A binder for this site on a bacterial DUF4258 domain-containing protein faced a mixed chemical problem. The surface combined a helix bearing tryptophan, histidine and charged side chains with strands where valines lay among lysines and a glutamate. Covering nonpolar atoms is usually favorable, but polar groups stripped of water in the process need new partners. All structures and binding outcomes described here came from a predictive model, and none was measured.

The target sequence: MSTPIEMTWHASQRLQERGAAFDEVEQAVRTGKWQPASHGKWHAAADFPYNAVSPVNGQFYRWKTVDAVFVEELDRIVVVTVKVYYYNS

The starting design, a 94-residue minibinder: MSIRELLEAAIDAAERGAPESVVDSIMEQIVEAAGMAIEDADYLWYVIKSGKGRYREIVRILAEASGLSEEEVRRLARRLGRAIRRYERRMAAQ

In silico complex, binder last:
Amino acid sequence: MSTPIEMTWHASQRLQERGAAFDEVEQAVRTGKWQPASHGKWHAAADFPYNAVSPVNGQFYRWKTVDAVFVEELDRIVVVTVKVYYYNS
Amino acid sequence: MSIRELLEAAIDAAERGAPESVVDSIMEQIVEAAGMAIEDADYLWYVIKSGKGRYREIVRILAEASGLSEEEVRRLARRLGRAIRRYERRMAAQ
């Protein structure tokens, strides 16, 4: 029923390094407010409780934002990059 | 480094199976040389690999920034796309 969401191979390789999971990326795309980005891209974000050590800098954080950057193809959404922001308050 | 030289370096790095971080760095240098945002390096990867998205706009930007014709840029982009597709297949098999 809903438009399929896929990731480029390149983006999926970096997902673990940045501390995000595909389900979180999917939630950001499906539930976030779509805002325009350069070259006809979109981005959308969602916030999650994290309560863990970030793989990026080794510090503890209570929360994270997963921000997906994506394009619409004719019959699917393709996520081209994912940004993860960690925070405590 | 010229955009032509950077495109050729990306092709070579992908063909020889360099670490992904090496290919990523070259893609970032290409977007920087073209006056694009650093975050557009992932979009460049998508466009070059797939031939989709705003392919003509990207070709035009690269051509304008390099002084190459759009046809020359398209030839390099097609070579890079083939190299990236093979690269990804090899890396996925590891």
């Amino acid at each position: 029923m809903s438009t399929p969401i896929e990731m480029t191979w390149h983006a999926s390789q970096r997902l673990q390094e940045r501390g995000a999971a595909f389900d979180e990326v999917e939630q950001a795309v499906r539930t976030g407010k779509w805002q325009p980005a350069s070259h006809g891209k979109w981005h959308a974000a969602a916030d999650f409780p994290y309560n863990a050590v970030s793989p990026v800098n080794g510090q503890f954080y209570r929360w994270k934002t997963v921000d997906a950057v994506f394009v619409e193809e004719l019959d699917r959404i393709v996520v081209v990059t994912v940004k993860v922001y960690y925070y405590n308050s | 480094m010229s955009i032509r030289e950077l495109l050729e370096a990306a092709i070579d790095a992908a063909e020889r199976g360099a670490p992904e971080s090496v290919v990523d760095s070259i893609m970032e240098q290409i977007v920087e040389a073209a006056g694009m945002a650093i975050e557009d390096a992932d979009y460049l990867w998508y466009v070059i690999k797939s031939g989709k998205g705003r392919y003509r706009e990207i070709v035009r930007i690269l051509a304008e920034a390099s002084g190459l014709s759009e046809e020359e840029v398209r030839r390099l982009a097609r070579r890079l796309g083939r190299a990236i597709r093979r690269y990804e297949r090899r890396m996925a098999a590891q």

The binder's third helix ran across the site, reaching target H10 and R14 on the helix, H39 in a loop, and strand residues including K41, V71 and K83. Its second and fifth helices met target W9. Each trial was compared with the parent sequence, meaning the best design up to that point. Mutations always refer to the binder.

Trial 1 made the mutation A37S in a binder loop, where alanine had no steady contact with the target. The variant came out far behind in the prediction, and the model could not place it reliably. Contacts did not explain this, though a hydroxyl might have disturbed the loop leading into the third helix.

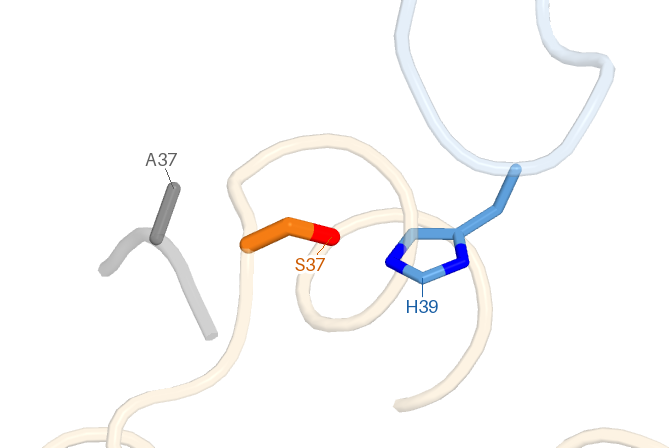
A37S near target H39, overlaid on the parent's pose; in the close-ups, old side chains are gray, new ones orange and target residues blue. Each close-up shows one of several predicted models, with close polar atoms joined by dashes; a bond that most other predictions lack is treated as absent in the text.

In trial 2, I58V shortened a fourth-helix isoleucine that only grazed target H39. This was predicted to weaken binding greatly, leaving no dependable pose. So faint a contact hardly accounted for the loss; perhaps the missing carbon mattered to the binder's own packing.

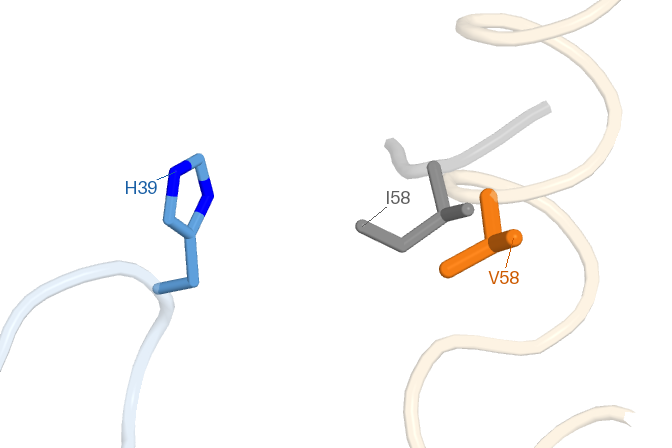
I58V beside target H39.

Trial 3 combined Y46G, I58R and E88Y. Binder Y46, in the third helix, lay against target T8, V71, V78 and V80 and hydrogen-bonded to E73, while I58 brushed H39 and E88, in the fifth helix, rested on W9. The variant was much less likely to bind, by the model, and its placement was uncertain. Glycine plausibly left the valine patch uncovered, although the other mutations could also have contributed.

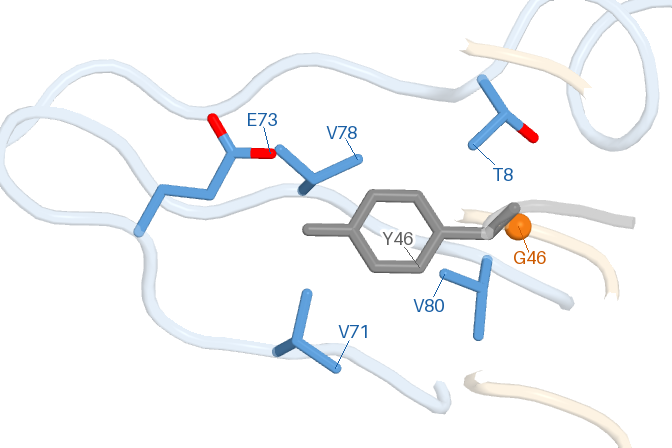
Y46G on the parent's pose, with target T8, V71, E73, V78 and V80.

Trial 4 paired R54T with E57Q. The binder's loop arginine leaned on target H39, and its fourth-helix glutamate hydrogen-bonded to the same histidine. The pair was predicted to be very harmful, and no trustworthy complex emerged. A shorter side chain at 54 and a neutral one at 57 may have loosened the hold on H39, but their effects could not be separated.

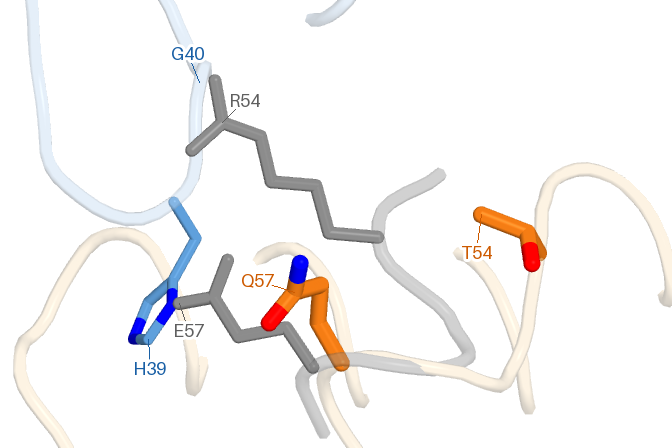
R54T and E57Q on the parent's pose, near target H39 and G40.

Y43V was the sole mutation in trial 5. This third-helix tyrosine contacted target H39, K41 and V71 and hydrogen-bonded to the H39 backbone. The variant was expected to be a far weaker binder, without a settled pose. Valine probably could not span the space the ring had filled, and its branching next to the backbone also suits helices poorly.

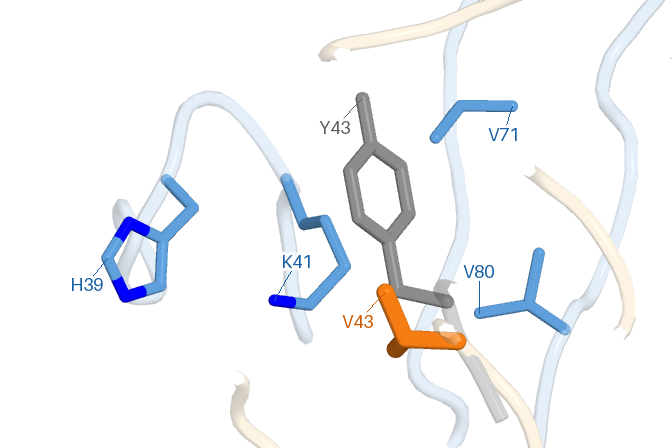
Y43V among target H39, K41, V71 and V80.

Trial 6 introduced W45P, K49R and M91H. In the third helix, W45 lay on target H10 and K49 skimmed W9, which M91 contacted from the fifth helix. The design came out behind in the prediction. It docked differently, with R49 against target K33 and neither P45 nor H91 in steady contact. Losing the packing around W9 and H10, or putting proline into a helix, could have prompted the move.

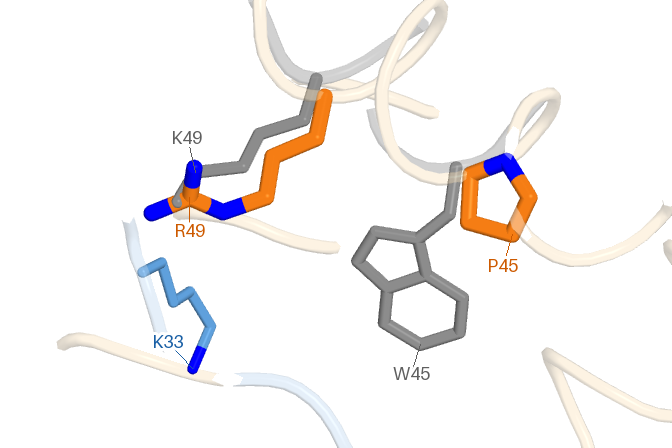
W45P and K49R with target K33, the parent binder overlaid on the variant's pose.

Trial 7 brought together D24N, Y46R and R54S. Binder D24, in the second helix, touched and hydrogen-bonded to target H10; Y46 covered the valines and R54 lay against H39. The combination was predicted to weaken binding sharply, and the model found no convincing arrangement. Arginine's charge seemed a poor match for the valine patch, but Y46R was not tested alone.

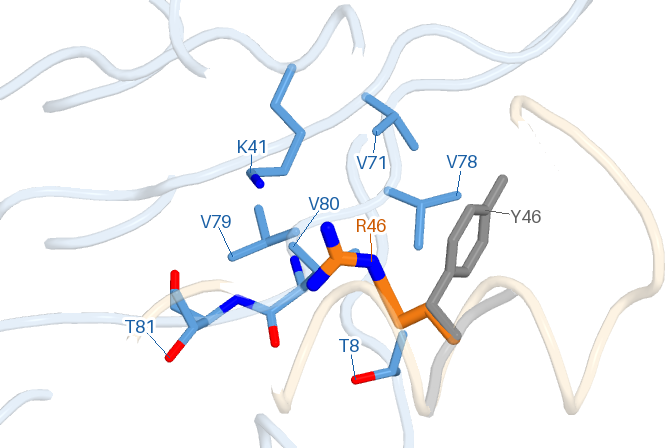
Y46R on the parent's pose, with target T8, K41, V71, V78, V80 and T81.

Trial 8 again replaced the aspartate facing target H10 through D24N, this time with I38K at a third-helix position lacking steady target contact. The variant came out ahead in the prediction and became the parent sequence. N24 hydrogen-bonded to target R14, while K38 still made no lasting contact. Elsewhere, binder E20 gained a salt bridge to R14 and D42 settled against H10. Removing a negative charge from this acidic cluster may have let it rearrange, although I38K could have acted indirectly.

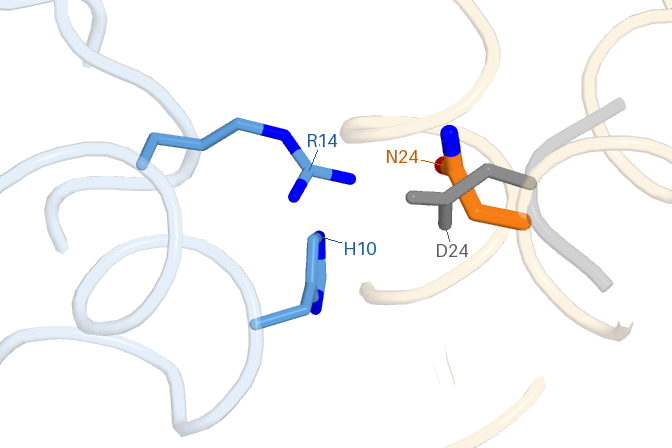
D24N with target H10 and R14.

Trial 9 tested E20L, V31A and S50T. Only E20, in the second helix, had steady target contacts: it touched W9 and formed a salt bridge with R14, but sat near the like-charged E17. The mutations were predicted to be helpful, and all were carried forward. L20 packed against target W9 and Q13, A31 and T50 made no steady contact, and binder W45 lost a contact with W9. Nonpolar packing and relief from repulsion may have outweighed the lost salt bridge, though leucine's share was not isolated.

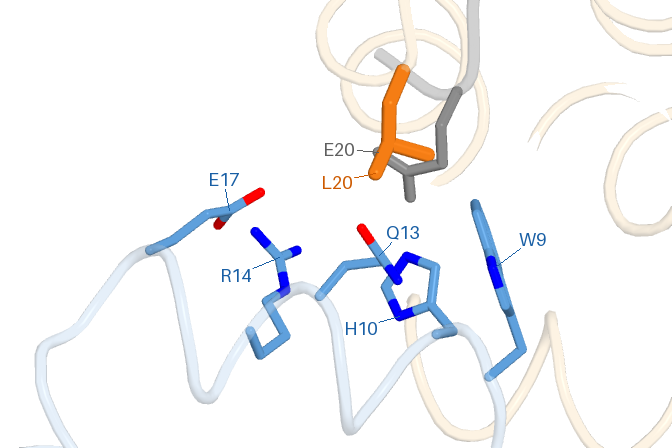
E20L with target W9, H10, Q13, R14 and E17.

Trial 10 made N24Q, E39L and E88Q. In the current parent sequence, N24 hydrogen-bonded to target H10, third-helix E39 lay against K83, and E88 against W9. By the model, binding became much less likely, with no reliable docking. Leucine offered the lysine no countercharge and glutamine lengthened the side chain facing H10; either could have mattered.

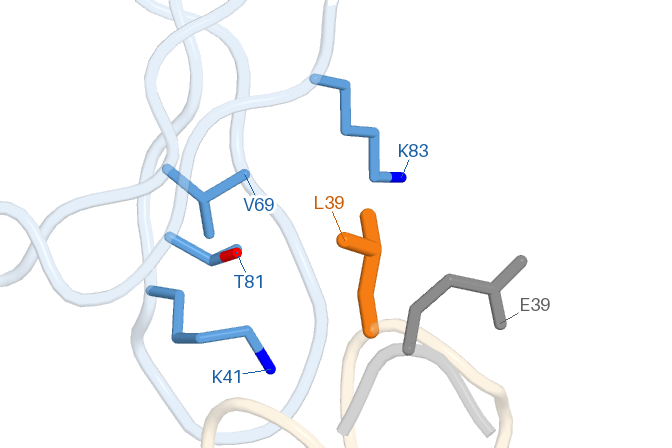
E39L on the parent's pose, with target K41, V69, T81 and K83.

Trial 11 tried R54S alone, removing the arginine that lay against target H39. It was predicted to be very harmful, and the pose became uncertain. Serine presumably lost useful packing on the histidine or altered the binder's loop. This mutation might therefore have sufficed to cause the setback in trial 7.

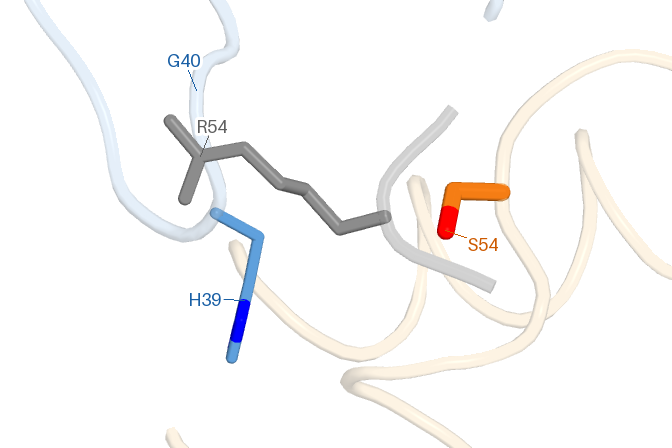
R54S on the parent's pose, near target H39 and G40.

Trial 12 applied N24L, E39S and E88H to the residues facing target H10, K83 and W9, respectively. The result was expected to be a much weaker binder and could not be positioned with confidence. Leucine cannot make asparagine's side-chain hydrogen bond, and serine lacks glutamate's charge and reach, but no single cause was established.

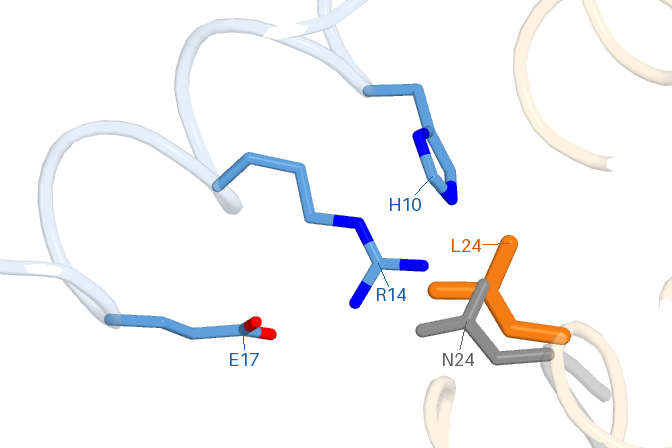
N24L on the parent's pose, with target H10, R14 and E17.

In trial 13, V23L enlarged a second-helix residue with no steady target contact. The mutation was predicted to strengthen binding and joined the parent sequence. L23 made no steady contact either, yet binder E39 now formed a salt bridge with target K83. The benefit was presumably indirect, perhaps through better internal packing or leucine's greater preference for helices.

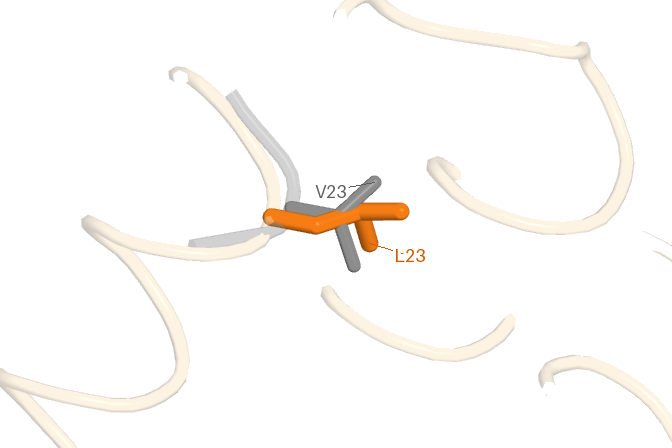
V23L, with no target residue close enough to be drawn.

Trial 14 combined L20R, N24S and R54K, changing the leucine on target W9 and Q13, the asparagine bonded to H10, and the arginine on H39. The variant fell far behind in the prediction and had no well-defined pose. Arginine at 20 might have been repelled by target R14, while lysine at 54 kept the charge but lacked arginine's flat guanidinium group. Their contributions remained unresolved.

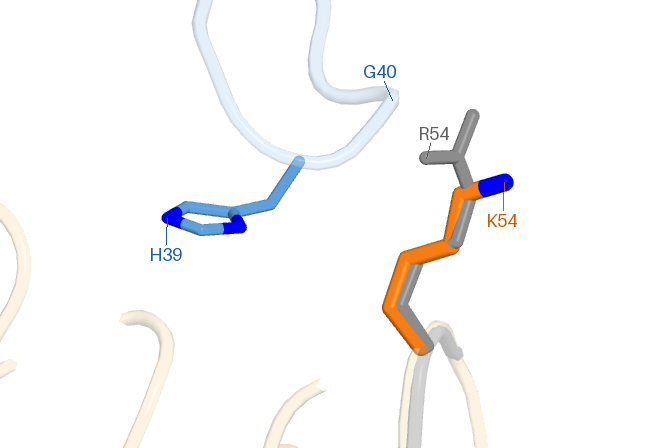
R54K on the parent's pose, near target H39 and G40.

Trial 15 introduced E39D, Y43F and R54V, altering the salt bridge partner of target K83, the tyrosine bonded to the H39 backbone, and the arginine beside H39. Together they were predicted to weaken binding. D39 kept the salt bridge, and F43 still packed against H39, K41 and V71 but lost the hydrogen bond; V54 only grazed H39. A reduced hold on the histidine was a plausible cause. Since the complex persisted, neither the tyrosine hydroxyl nor arginine at 54 was strictly required for docking in this combination.

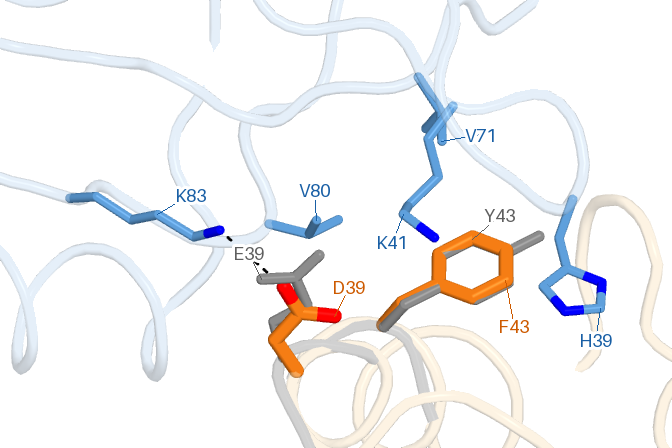
Y43F and E39D with target H39, K41, V71, V80 and K83.

Trial 16 paired E39Q with E57P, replacing the glutamates that bridged to target K83 and hydrogen-bonded to H39. The model judged the variant far less likely to bind and gave it no secure placement. Glutamine could not form the salt bridge, while proline removed a hydrogen-bond acceptor and may have distorted the fourth helix.

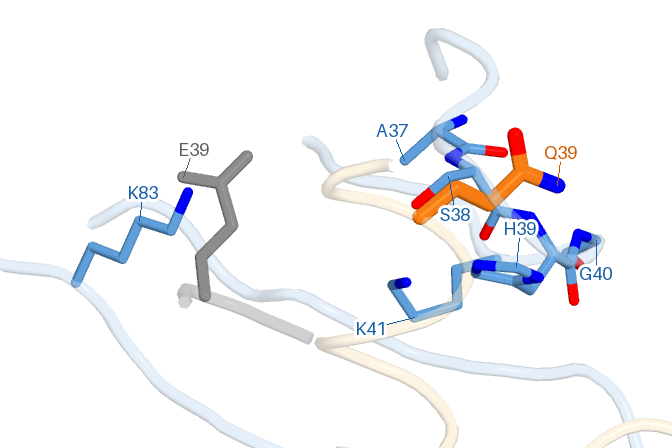
E39Q on the parent's pose, with target S38, H39, K41 and K83.

Trial 17 made E28R, R54K and E57D. Second-helix E28 made only glancing contact with target R14, whereas R54 and E57 both engaged H39. This set came out far behind in the prediction, with its docking unresolved. The substitutions around H39 preserved charge but changed shape and reach, which may have mattered, as might the new positive charge near R14.

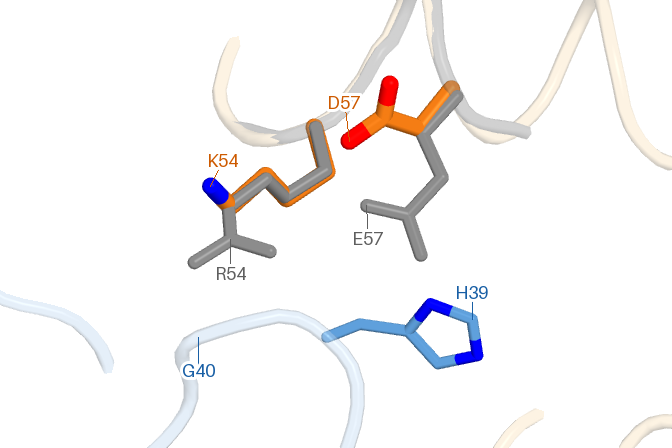
R54K and E57D on the parent's pose, near target H39 and G40.

Trial 18 combined N24S with D42E. N24 hydrogen-bonded to target H10, while third-helix D42 packed against H10 and T81, hydrogen-bonded to T81 and formed a salt bridge with R14. The pair was predicted to weaken binding greatly. S24 had no steady contact, and E42 kept its T81 contacts and H10 packing, added a backbone hydrogen bond with H10, and traded R14 for R18. The pose shifted, breaking the bond from binder Y43 to the H39 backbone and the salt bridge from binder K52 to E73. The longer acid may have pushed the binder out of register, though serine could share responsibility.

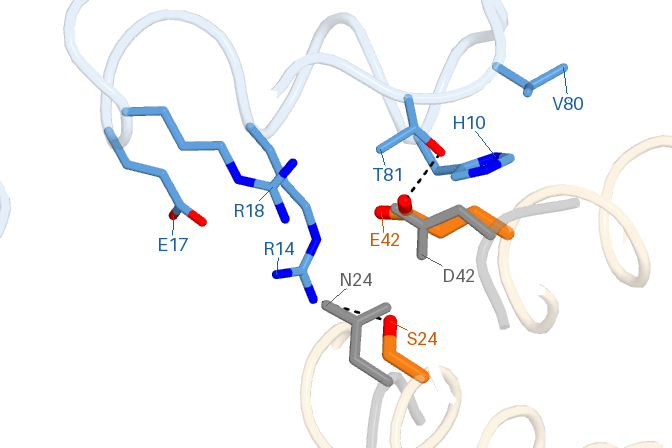
D42E and N24S with target H10, R14, E17, R18, V80 and T81.

The best design overall came from trial 13 and carried E20L, V23L, D24N, V31A, I38K and S50T. It was expected to be a far stronger binder than the starting design, and its modelled interface was confident.

Its sequence: MSIRELLEAAIDAAERGAPLSVLNSIMEQIAEAAGMAKEDADYLWYVIKTGKGRYREIVRILAEASGLSEEEVRRLARRLGRAIRRYERRMAAQ

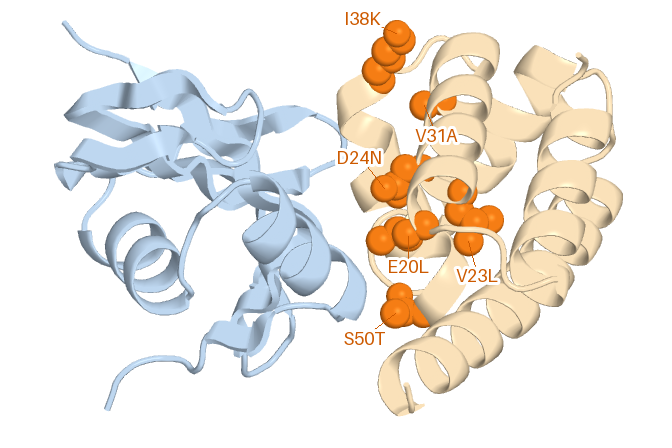
The whole final complex, with the target pale blue, the binder pale orange, and side chains that differ from the start as orange spheres.

The predictions favored a binder whose third helix laid aromatic rings across the target's strands: Y43 against H39, K41 and V71, and Y46 against V71 and V80 with a hydrogen bond to E73. Acids met the surrounding positive charges, with binder E39 at K83, D40 at K41 and the short D42 at R14. Target H39 was best enclosed by binder M36, Y43, R54 and E57. Along the target's helix, the favored design offered nonpolar L20 to W9 and Q13, and neutral, polar N24 and aromatic W45 to H10, with Y87, E88 and M91 also covering W9. Some of these residues were never varied, and many changed only alongside others.

The predictions argued most directly against valine at 43 and serine at 54, and more tentatively against removing the ring at 46 or the charge at 39, lengthening D42, replacing E57, or putting proline in the interface helices. Positions with little or no target contact also deserved care, since the model favored leucine over valine at 23, alanine over serine at 37, and isoleucine over valine at 58.